The target was a DUF2188 domain-containing protein from Streptomyces.

Target sequence: MFGKKKRAVDAYDLEVTLRGKDGKTFTERASALDVDGCGQDGVAGAVAKEALERNPGAKHVRTVSKRTGNRGDR

Starting nanobody (numbered sequentially along the chain): EVQLQESGGGLVQAGGSLRLSCAASGSDFSRYLLGWYRQAPGKQREVVAVIYPGGHASYVDSVKGRFTISRDNAKNTVYLQMNSLKPEDTAVYYCNVRRYGSGGGDEWGKGTLVTVSS

In silico complex, binder last:
């Protein structure tokens, strides 16, 4: 393990579960590519933030992520 | 099923600009991760830029500040604006659509050649 920059560009599938203003939970699916090298937790945080921005008043319940491969080094 | 067609490639002198377009037929792009990749002669295909459904974009370091990815929902089209082009940007550029649950089952365009002369 060398340096701070990740070499691989990992791909992920994500499910973000939110609770809406009505108190009901719902799940949004997303795909992500870690171009910036921030790692699985960083990607999950960014995707969850984007989901919250699309759903005003919602609260975060959980994010589940699965690495689905990579798009080579870079 | 989505079919992708790139356009806008060509020969340009260093320091110049090009705008690549990728039009999709079939389905609405609005929910998908869209991207541009490139493959230089003798090298492996590499990611250049991606744009998320919410509009957030990420770029590899070598193109930051010079390239901009964007989309036009009315035309079902993704763009790559390339400014301050360098000879090392010479490559075939590919458009990509990535969907949730595909396990890496991406849709790719046929590519458009960009040649940057010194």
């Amino acid at each position: 393990m060398f340096g701070k920059k990740k070499r691989a560009v990992d791909a992920y599938d994500l499910e973000v579960t939110l609770r809406g203003k009505d108190g009901k939970t719902f799940t949004e699916r997303a795909s992500a590519l870690d171009v910036d090298g921030c790692g699985q937790d960083g990607v999950a945080g960014a995707v969850a933030k984007e989901a919250l921005e699309r759903n005003p008043g919602a609260k975060h319940v959980r994010t589940v992520s699965k690495r689905t491969g990579n798009r080579g080094d870079r | 099923e989505v079919q992708l067609q790139e356009s806008g490639g060509g020969l340009v002198q260093a320091g110049g600009s090009l705008r690549l377009s990728c039009a999709a037929s079939g389905s609405d792009f609005s929910r998908y991760l869209l991207g541009w990749y490139r493959q230089a002669p003798g090298k492996q295909r590499e990611v250049v830029a991606v744009i998320y459904p919410g509009g957030h974009a990420s770029y590899v370091d070598s193109v930051k500040g010079r390239f901009t990815i964007s989309r036009d929902n009315a035309k079902n089209t993704v763009y790559l604006q390339m400014n301050s082009l360098k000879p090392e940007d010479t490559a075939v550029y590919y458009c990509n659509v990535r969907r949730y649950g595909s396990g890496g089952g991406d849709e790719w365009g046929k590519g458009t050649l960009v040649t940057v002369s010194s």

All structures and outcomes were computed rather than measured, with each effect inferred by comparing predicted interfaces.

The first candidate carried Tyr52→Ile and Gly54→Tyr in the binder's CDR2. Tyr52 had packed against target Ala32 and hydrogen-bonded to the backbone of target Leu33, while Gly54 had only grazed target Glu50. The pair was predicted to weaken binding greatly relative to the starting design. No reliable binding geometry emerged, and the loss could not be assigned to either mutation alone.

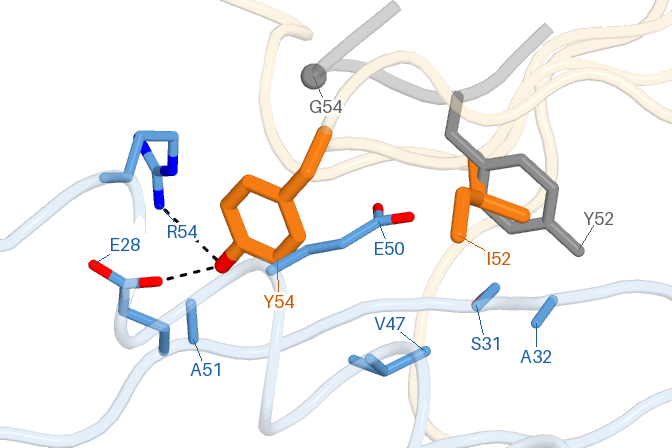
Tyr52→Ile and Gly54→Tyr near target Ala32, Glu50 and Arg54, with old side chains in gray, new ones in orange and target residues in blue. The close-ups each come from a single predicted structure, whose polar contacts are dashed; the discussion ignores those that don't recur across predictions.

Val50→Thr altered a CDR2 residue that lay against target Leu33 and Val35. This candidate was a far poorer predicted binder than the starting design and could not be placed reliably on the target. Threonine has nearly the shape of valine, so the cost in this setting may have come from bringing a hydroxyl up to two nonpolar side chains.

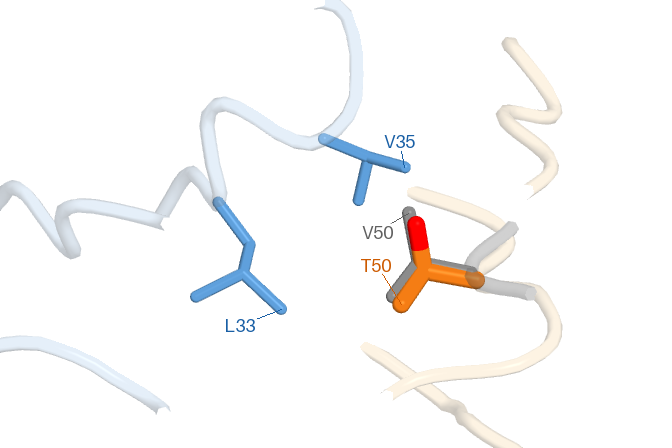
Val50→Thr, overlaid on the earlier design's pose, beside target Leu33 and Val35.

Tyr52→Asp replaced the CDR2 aromatic residue that contacted target Ala32 and the Leu33 backbone. Predicted affinity fell sharply from that of the starting design, and the orientation of the binder became uncertain. A short carboxylate would offer little packing surface and might be repelled by nearby target Glu50.

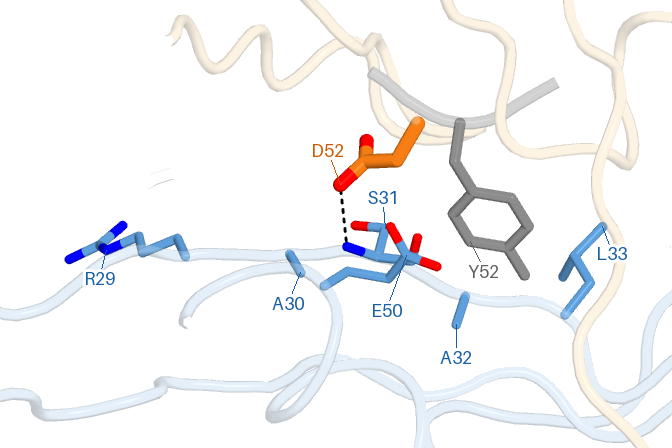
Tyr52→Asp with target Ala32, Leu33 and Glu50.

The next candidate combined Gly54→Arg and Gly55→Tyr in CDR2 with Asp106→Trp in CDR3. Both glycines had lightly touched target Glu50, and Asp106 had formed a salt bridge with target Arg71. It was expected to be a much weaker binder than the starting design. Its contacts could not be established. Large side chains might have distorted a glycine-rich turn, although the three effects were not separated.

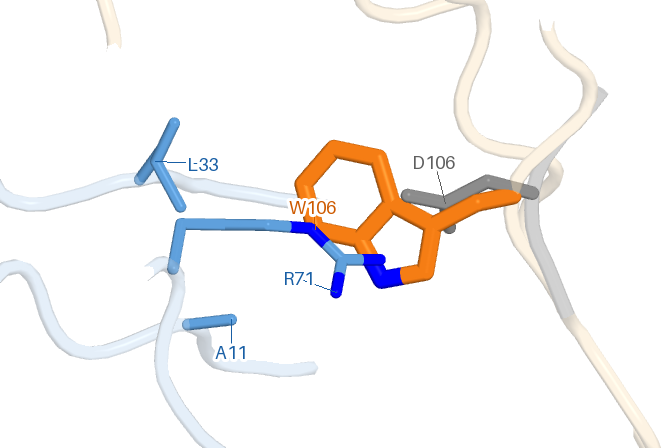
Asp106→Trp, overlaid on the earlier pose, near target Ala11, Leu33 and Arg71.

Val50→Ile added one carbon to the binder side chain facing target Leu33 and Val35. Against the starting design, predicted affinity decreased steeply, and no trustworthy complex was obtained. Since isoleucine is also nonpolar, the result suggested limited room at this position.

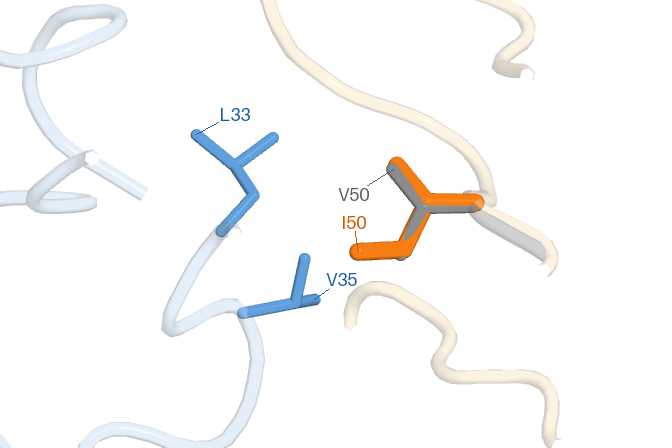
Val50→Ile, overlaid on the earlier pose, beside target Leu33 and Val35.

Leu33→Tyr in CDR1 was tested with Tyr100→Met and Gly104→Lys in CDR3. Binder Leu33 had rested on target Ser31, Ala32 and Leu33. Tyr100 had spanned target Asp13, Leu14, Glu15, Arg29 and Ala30, hydrogen-bonding to Glu15, whereas Gly104 had no persistent partner. The candidate was predicted to bind far worse than the starting design and gave no dependable complex. Reshaping two well-packed side chains at once was a plausible cause.

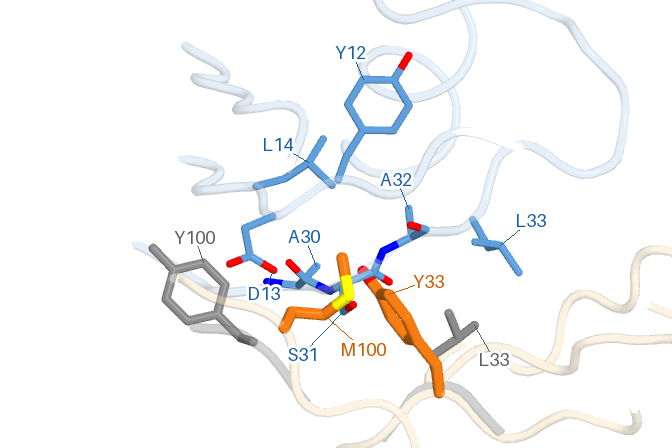
Tyr100→Met and Leu33→Tyr, overlaid on the earlier pose, near target Asp13, Leu14 and Ala30 to Leu33.

Leu33→Asp changed only the CDR1 residue lying on the target strand at Ser31, Ala32 and Leu33. It was predicted to weaken binding severely relative to the starting design, leaving the new contacts unresolved. Placing a charge against this largely nonpolar patch probably cost both packing and hydration.

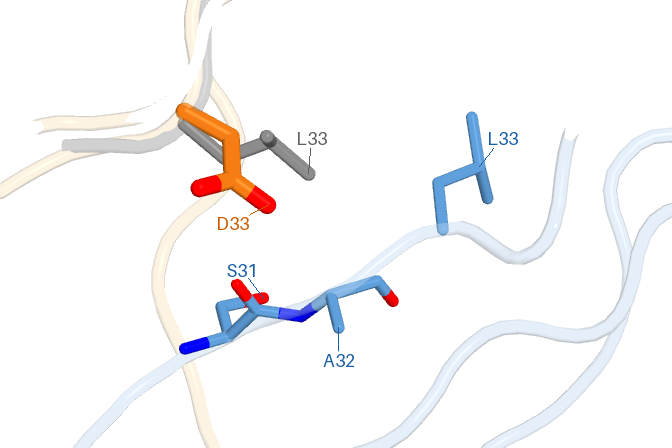
Leu33→Asp, overlaid on the earlier pose, against target Ser31, Ala32 and Leu33.

Arg98→Ser shortened a CDR3 residue that had packed against target Ala11, hydrogen-bonded to target Thr68 and sat close to target Arg71. The candidate was a better predicted binder than the starting design and became the best design so far. Ser98 only brushed target Ser31, so the gain probably came from relieving repulsion between the two arginines, which appeared to outweigh the lost contacts.

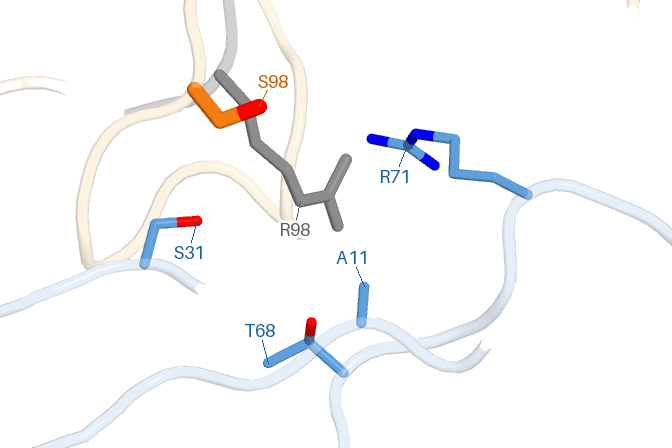
Arg98→Ser among target Ala11, Ser31, Thr68 and Arg71.

Tyr52→Leu and Gly55→Lys were introduced into the Ser98 design. Binder Tyr52 had contacted target Ala32 and Glu50 and hydrogen-bonded to the target Leu33 backbone, while Gly55 had skimmed Glu50. Predicted affinity increased, and both mutations were carried forward. Leu52 lay against Ala46, Val47 and Glu50 of the target helix, and Lys55 made a backbone hydrogen bond with Glu50. Binder Val47, His56 and Ser98 gained contacts with target Val35, Ala46 and Arg71, respectively, while binder Ser58 lost its hydrogen bond to target Asp36. Leucine may have seated CDR2 more closely on the helix, but neither mutation was tested alone.

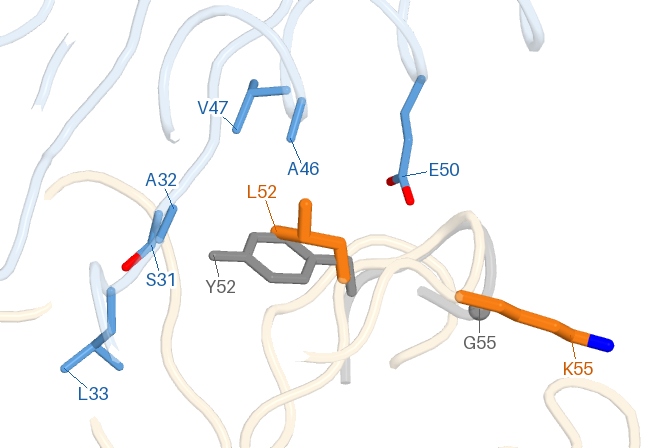
Tyr52→Leu and Gly55→Lys near target Ala32, Ala46, Val47 and Glu50.

Val50→Thr, Lys55→Gly and Ser98→Glu were then made together. Binder Val50 had rested on target Leu33 and Val35, Lys55 had made the backbone hydrogen bond with target Glu50, and Ser98 had hydrogen-bonded to target Arg71. This candidate was expected to be a stronger binder and replaced the best design so far. Glu98 formed a salt bridge with Arg71 and a hydrogen bond to target Ser31, although binder Tyr37 lost a hydrogen bond to Arg71. Thr50 and Gly55 kept their predecessors' contacts. The new charge pair was a likely, though not isolated, source of the gain. The contacts did not explain why Thr50 was accommodated here but not in the starting design.

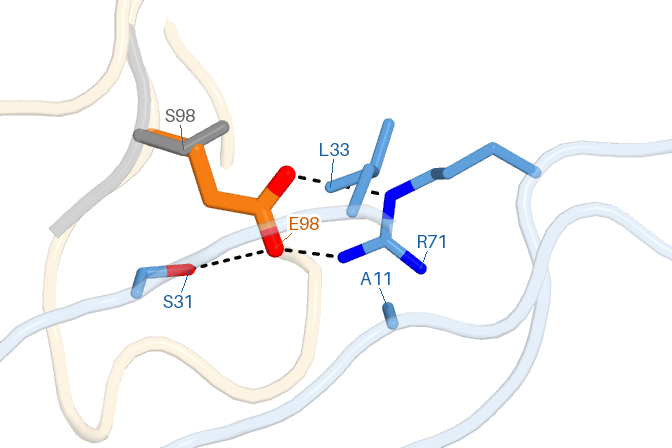
Ser98→Glu with target Ala11, Ser31, Leu33 and Arg71.

Leu52→Tyr was paired with Glu98→Asp. Binder Leu52 had lain on target Ala46, Val47 and Glu50, and Glu98 had engaged target Ser31 and Arg71. The pair was predicted to bind much worse than the best design so far. Asp98 retained the salt bridge, and binder Tyr37 regained its hydrogen bond to Arg71. Tyr52, however, touched target Ala32 and Glu50 without reaching Ala46 or Val47, and binder His56 also left Ala46. Reduced helix packing may have been responsible, although the shorter acid could have contributed.

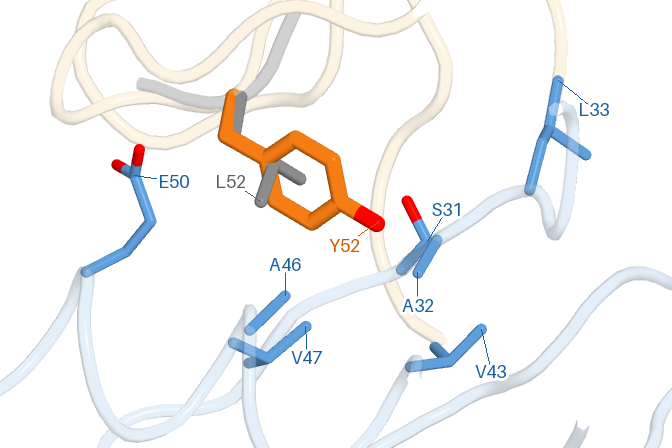
Leu52→Tyr near target Ala32, Ala46, Val47 and Glu50.

Another candidate carried Arg31→Ser, His56→Arg and Tyr100→Asp, one in each CDR. Arg31 had leaned on target Arg54 despite their like charges, His56 had contacted target Ala46 and Glu50, and Tyr100 had covered target Asp13 to Glu15, Arg29 and Ala30. Predicted affinity dropped far below that of the best design so far, with no well-defined complex. Among the possible causes, Asp100 would replace a broad aromatic contact with a negative charge beside two target acids.

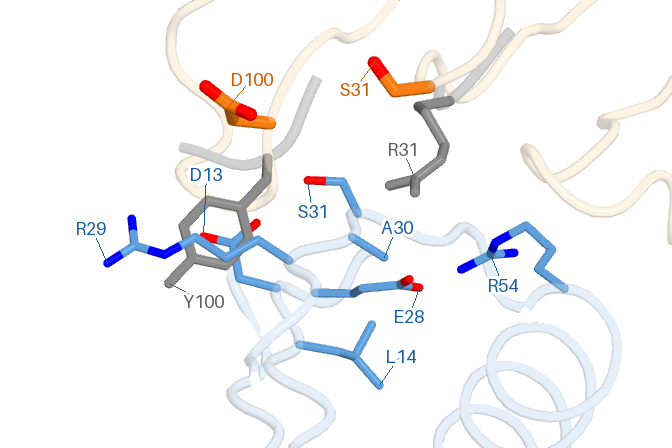
Tyr100→Asp and Arg31→Ser with target Asp13, Leu14, Arg29 and Arg54.

Thr50→Tyr and Leu52→Asn in CDR2 came with Arg99→Gln in CDR3. Thr50 had touched target Leu33 and Val35, Leu52 had packed along the target helix, and Arg99 had only grazed target Asp13 and Ser31. The result was a far poorer predicted binder than the best design so far, and its placement was uncertain. Tyrosine may have overfilled position 50, while asparagine would supply less nonpolar surface to the helix.

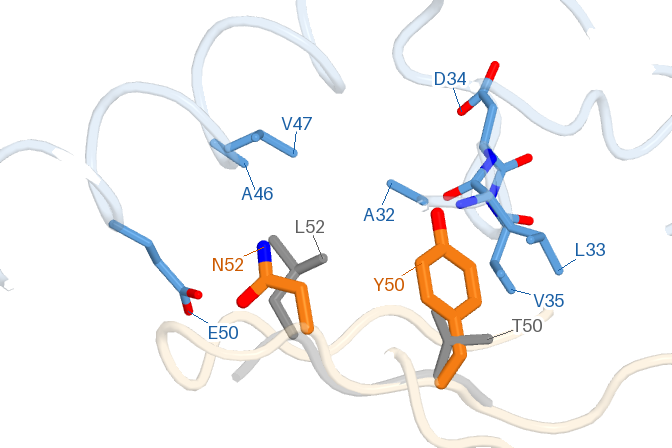
Thr50→Tyr and Leu52→Asn, overlaid on the earlier pose, near target Leu33, Val35, Ala46 and Val47.

Asp106→Trp alone replaced the CDR3 acid paired with target Arg71. Predicted affinity was essentially unchanged, and the best design so far kept Asp106. The tryptophan packed against Arg71, suggesting that contact between an aromatic ring and the arginine roughly compensated for the salt bridge.

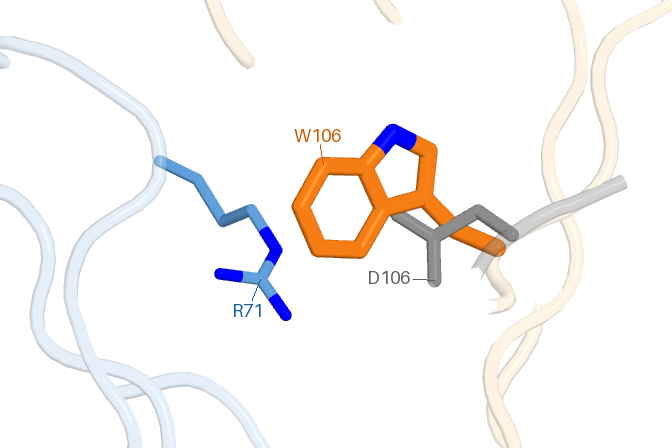
Asp106→Trp beside target Arg71.

Leu52→Lys, Arg99→Ile and Gly101→Ser formed the next candidate. Binder Leu52 had contacted target Ala46, Val47 and Glu50, Arg99 had lightly touched target Asp13 and Ser31, and Gly101 had made a backbone hydrogen bond with Asp13. Together they were predicted to weaken binding greatly relative to the best design so far. No contacts could be assigned with confidence. Lysine may have suited the nonpolar helix residues poorly, or serine may have disturbed the CDR3 backbone.

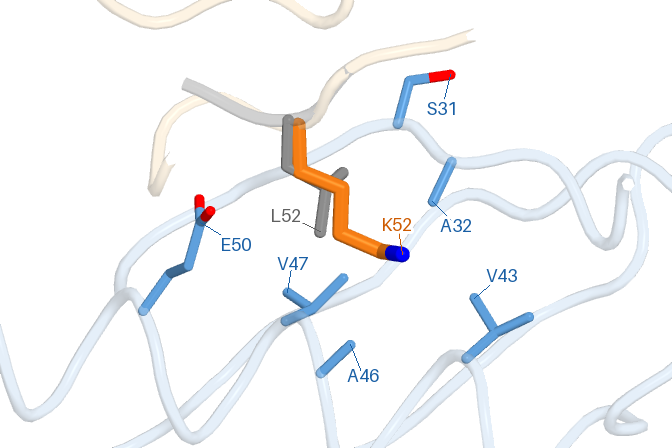
Leu52→Lys, overlaid on the earlier pose, near target Val43, Ala46, Val47 and Glu50.

Arg31→Lys and Leu52→Tyr changed binder residues that had rested on the target helix, the former on Arg54 and the latter on Ala46, Val47 and Glu50. This candidate was expected to be a much weaker binder than the best design so far. Lys31 had no lasting partner, and Tyr52 kept only Glu50. Binder Leu33, Gly55 and His56 lost contacts with target Ser31, Glu50 and Ala46, respectively, while framework Tyr37 and Val47 gained contacts with target Leu33 and Arg71. The binder appeared to have shifted away from the helix, echoing the earlier return to Tyr52.

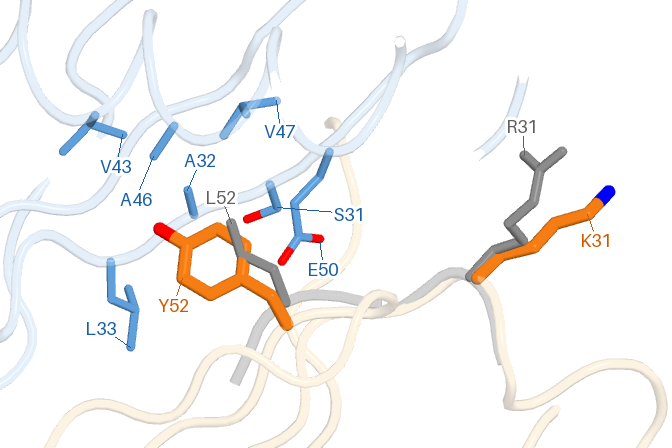
Leu52→Tyr and Arg31→Lys with target Ser31, Ala46, Val47 and Glu50.

Leu33→Pro altered the CDR1 residue covering target Ser31, Ala32 and Leu33. It was predicted to bind worse than the best design so far. Pro33 reached only Ser31. Binder Thr50 lost target Leu33 and Tyr100 lost target Leu14, although Glu98 gained contacts with target Ser31 and Leu33. The compact ring probably covered too little of the strand.

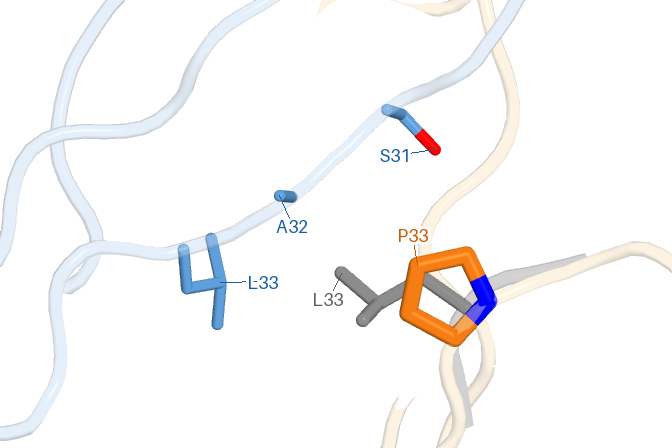
Leu33→Pro against target Ser31, Ala32 and Leu33.

Leu33→Met was combined with Leu52→Tyr and Glu98→His. Binder Leu33 had lain on target Ser31 to Leu33, Leu52 on the target helix, and Glu98 between target Ser31 and Arg71. Predicted affinity decreased sharply from that of the best design so far, and the binding mode was undetermined. Losing the acid beside Arg71 and the leucine on the helix could account for this, while the effect of methionine remained unknown.

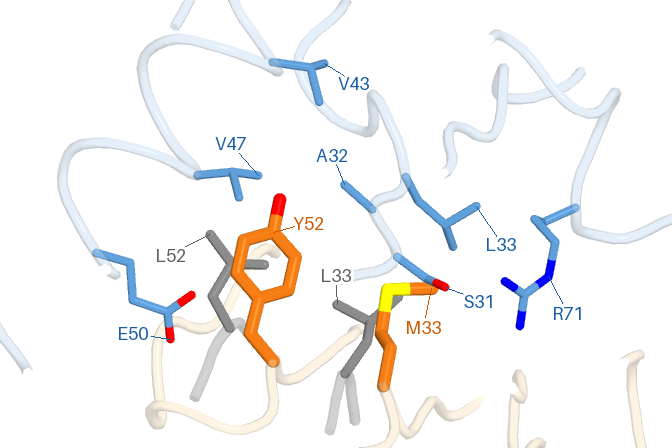
Leu52→Tyr and Leu33→Met near target Ser31, Leu33, Val47 and Glu50.

The best design overall differed from the start by Val50→Thr, Tyr52→Leu and Arg98→Glu. It was predicted to bind far better than the starting design, with a confidently modelled interface.

Final sequence: EVQLQESGGGLVQAGGSLRLSCAASGSDFSRYLLGWYRQAPGKQREVVATILPGGHASYVDSVKGRFTISRDNAKNTVYLQMNSLKPEDTAVYYCNVERYGSGGGDEWGKGTLVTVSS

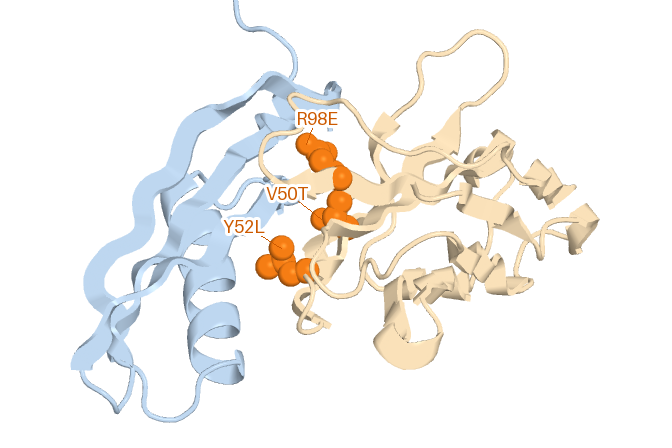
The final complex, with the target in pale blue, the binder in pale orange and the side chains that differ from the start as orange spheres.

The predictions favored a binder that covered the target's nonpolar strand and helix surfaces and complemented the charge of target Arg71. Binder position 33 was best served by leucine on target Ser31 to Leu33, and position 52 by leucine on target Ala46 and Val47, although Leu52 was only ever introduced or removed alongside other mutations. Position 50 called for a small branched side chain against target Leu33 and Val35, with threonine accommodated only in the later background. At position 98, serine was preferred to arginine, and the best design had a glutamate paired with Arg71. Position 106 accepted either aspartate or tryptophan against the same arginine. Binder Tyr100 and the backbone hydrogen bonds of Gly54, Gly55, His56 and Gly101 also carried the interface, though their contributions were not isolated. The predictions argued against aspartate at binder positions 33 and 52, proline at 33, added bulk at 50 and a positive charge at 98.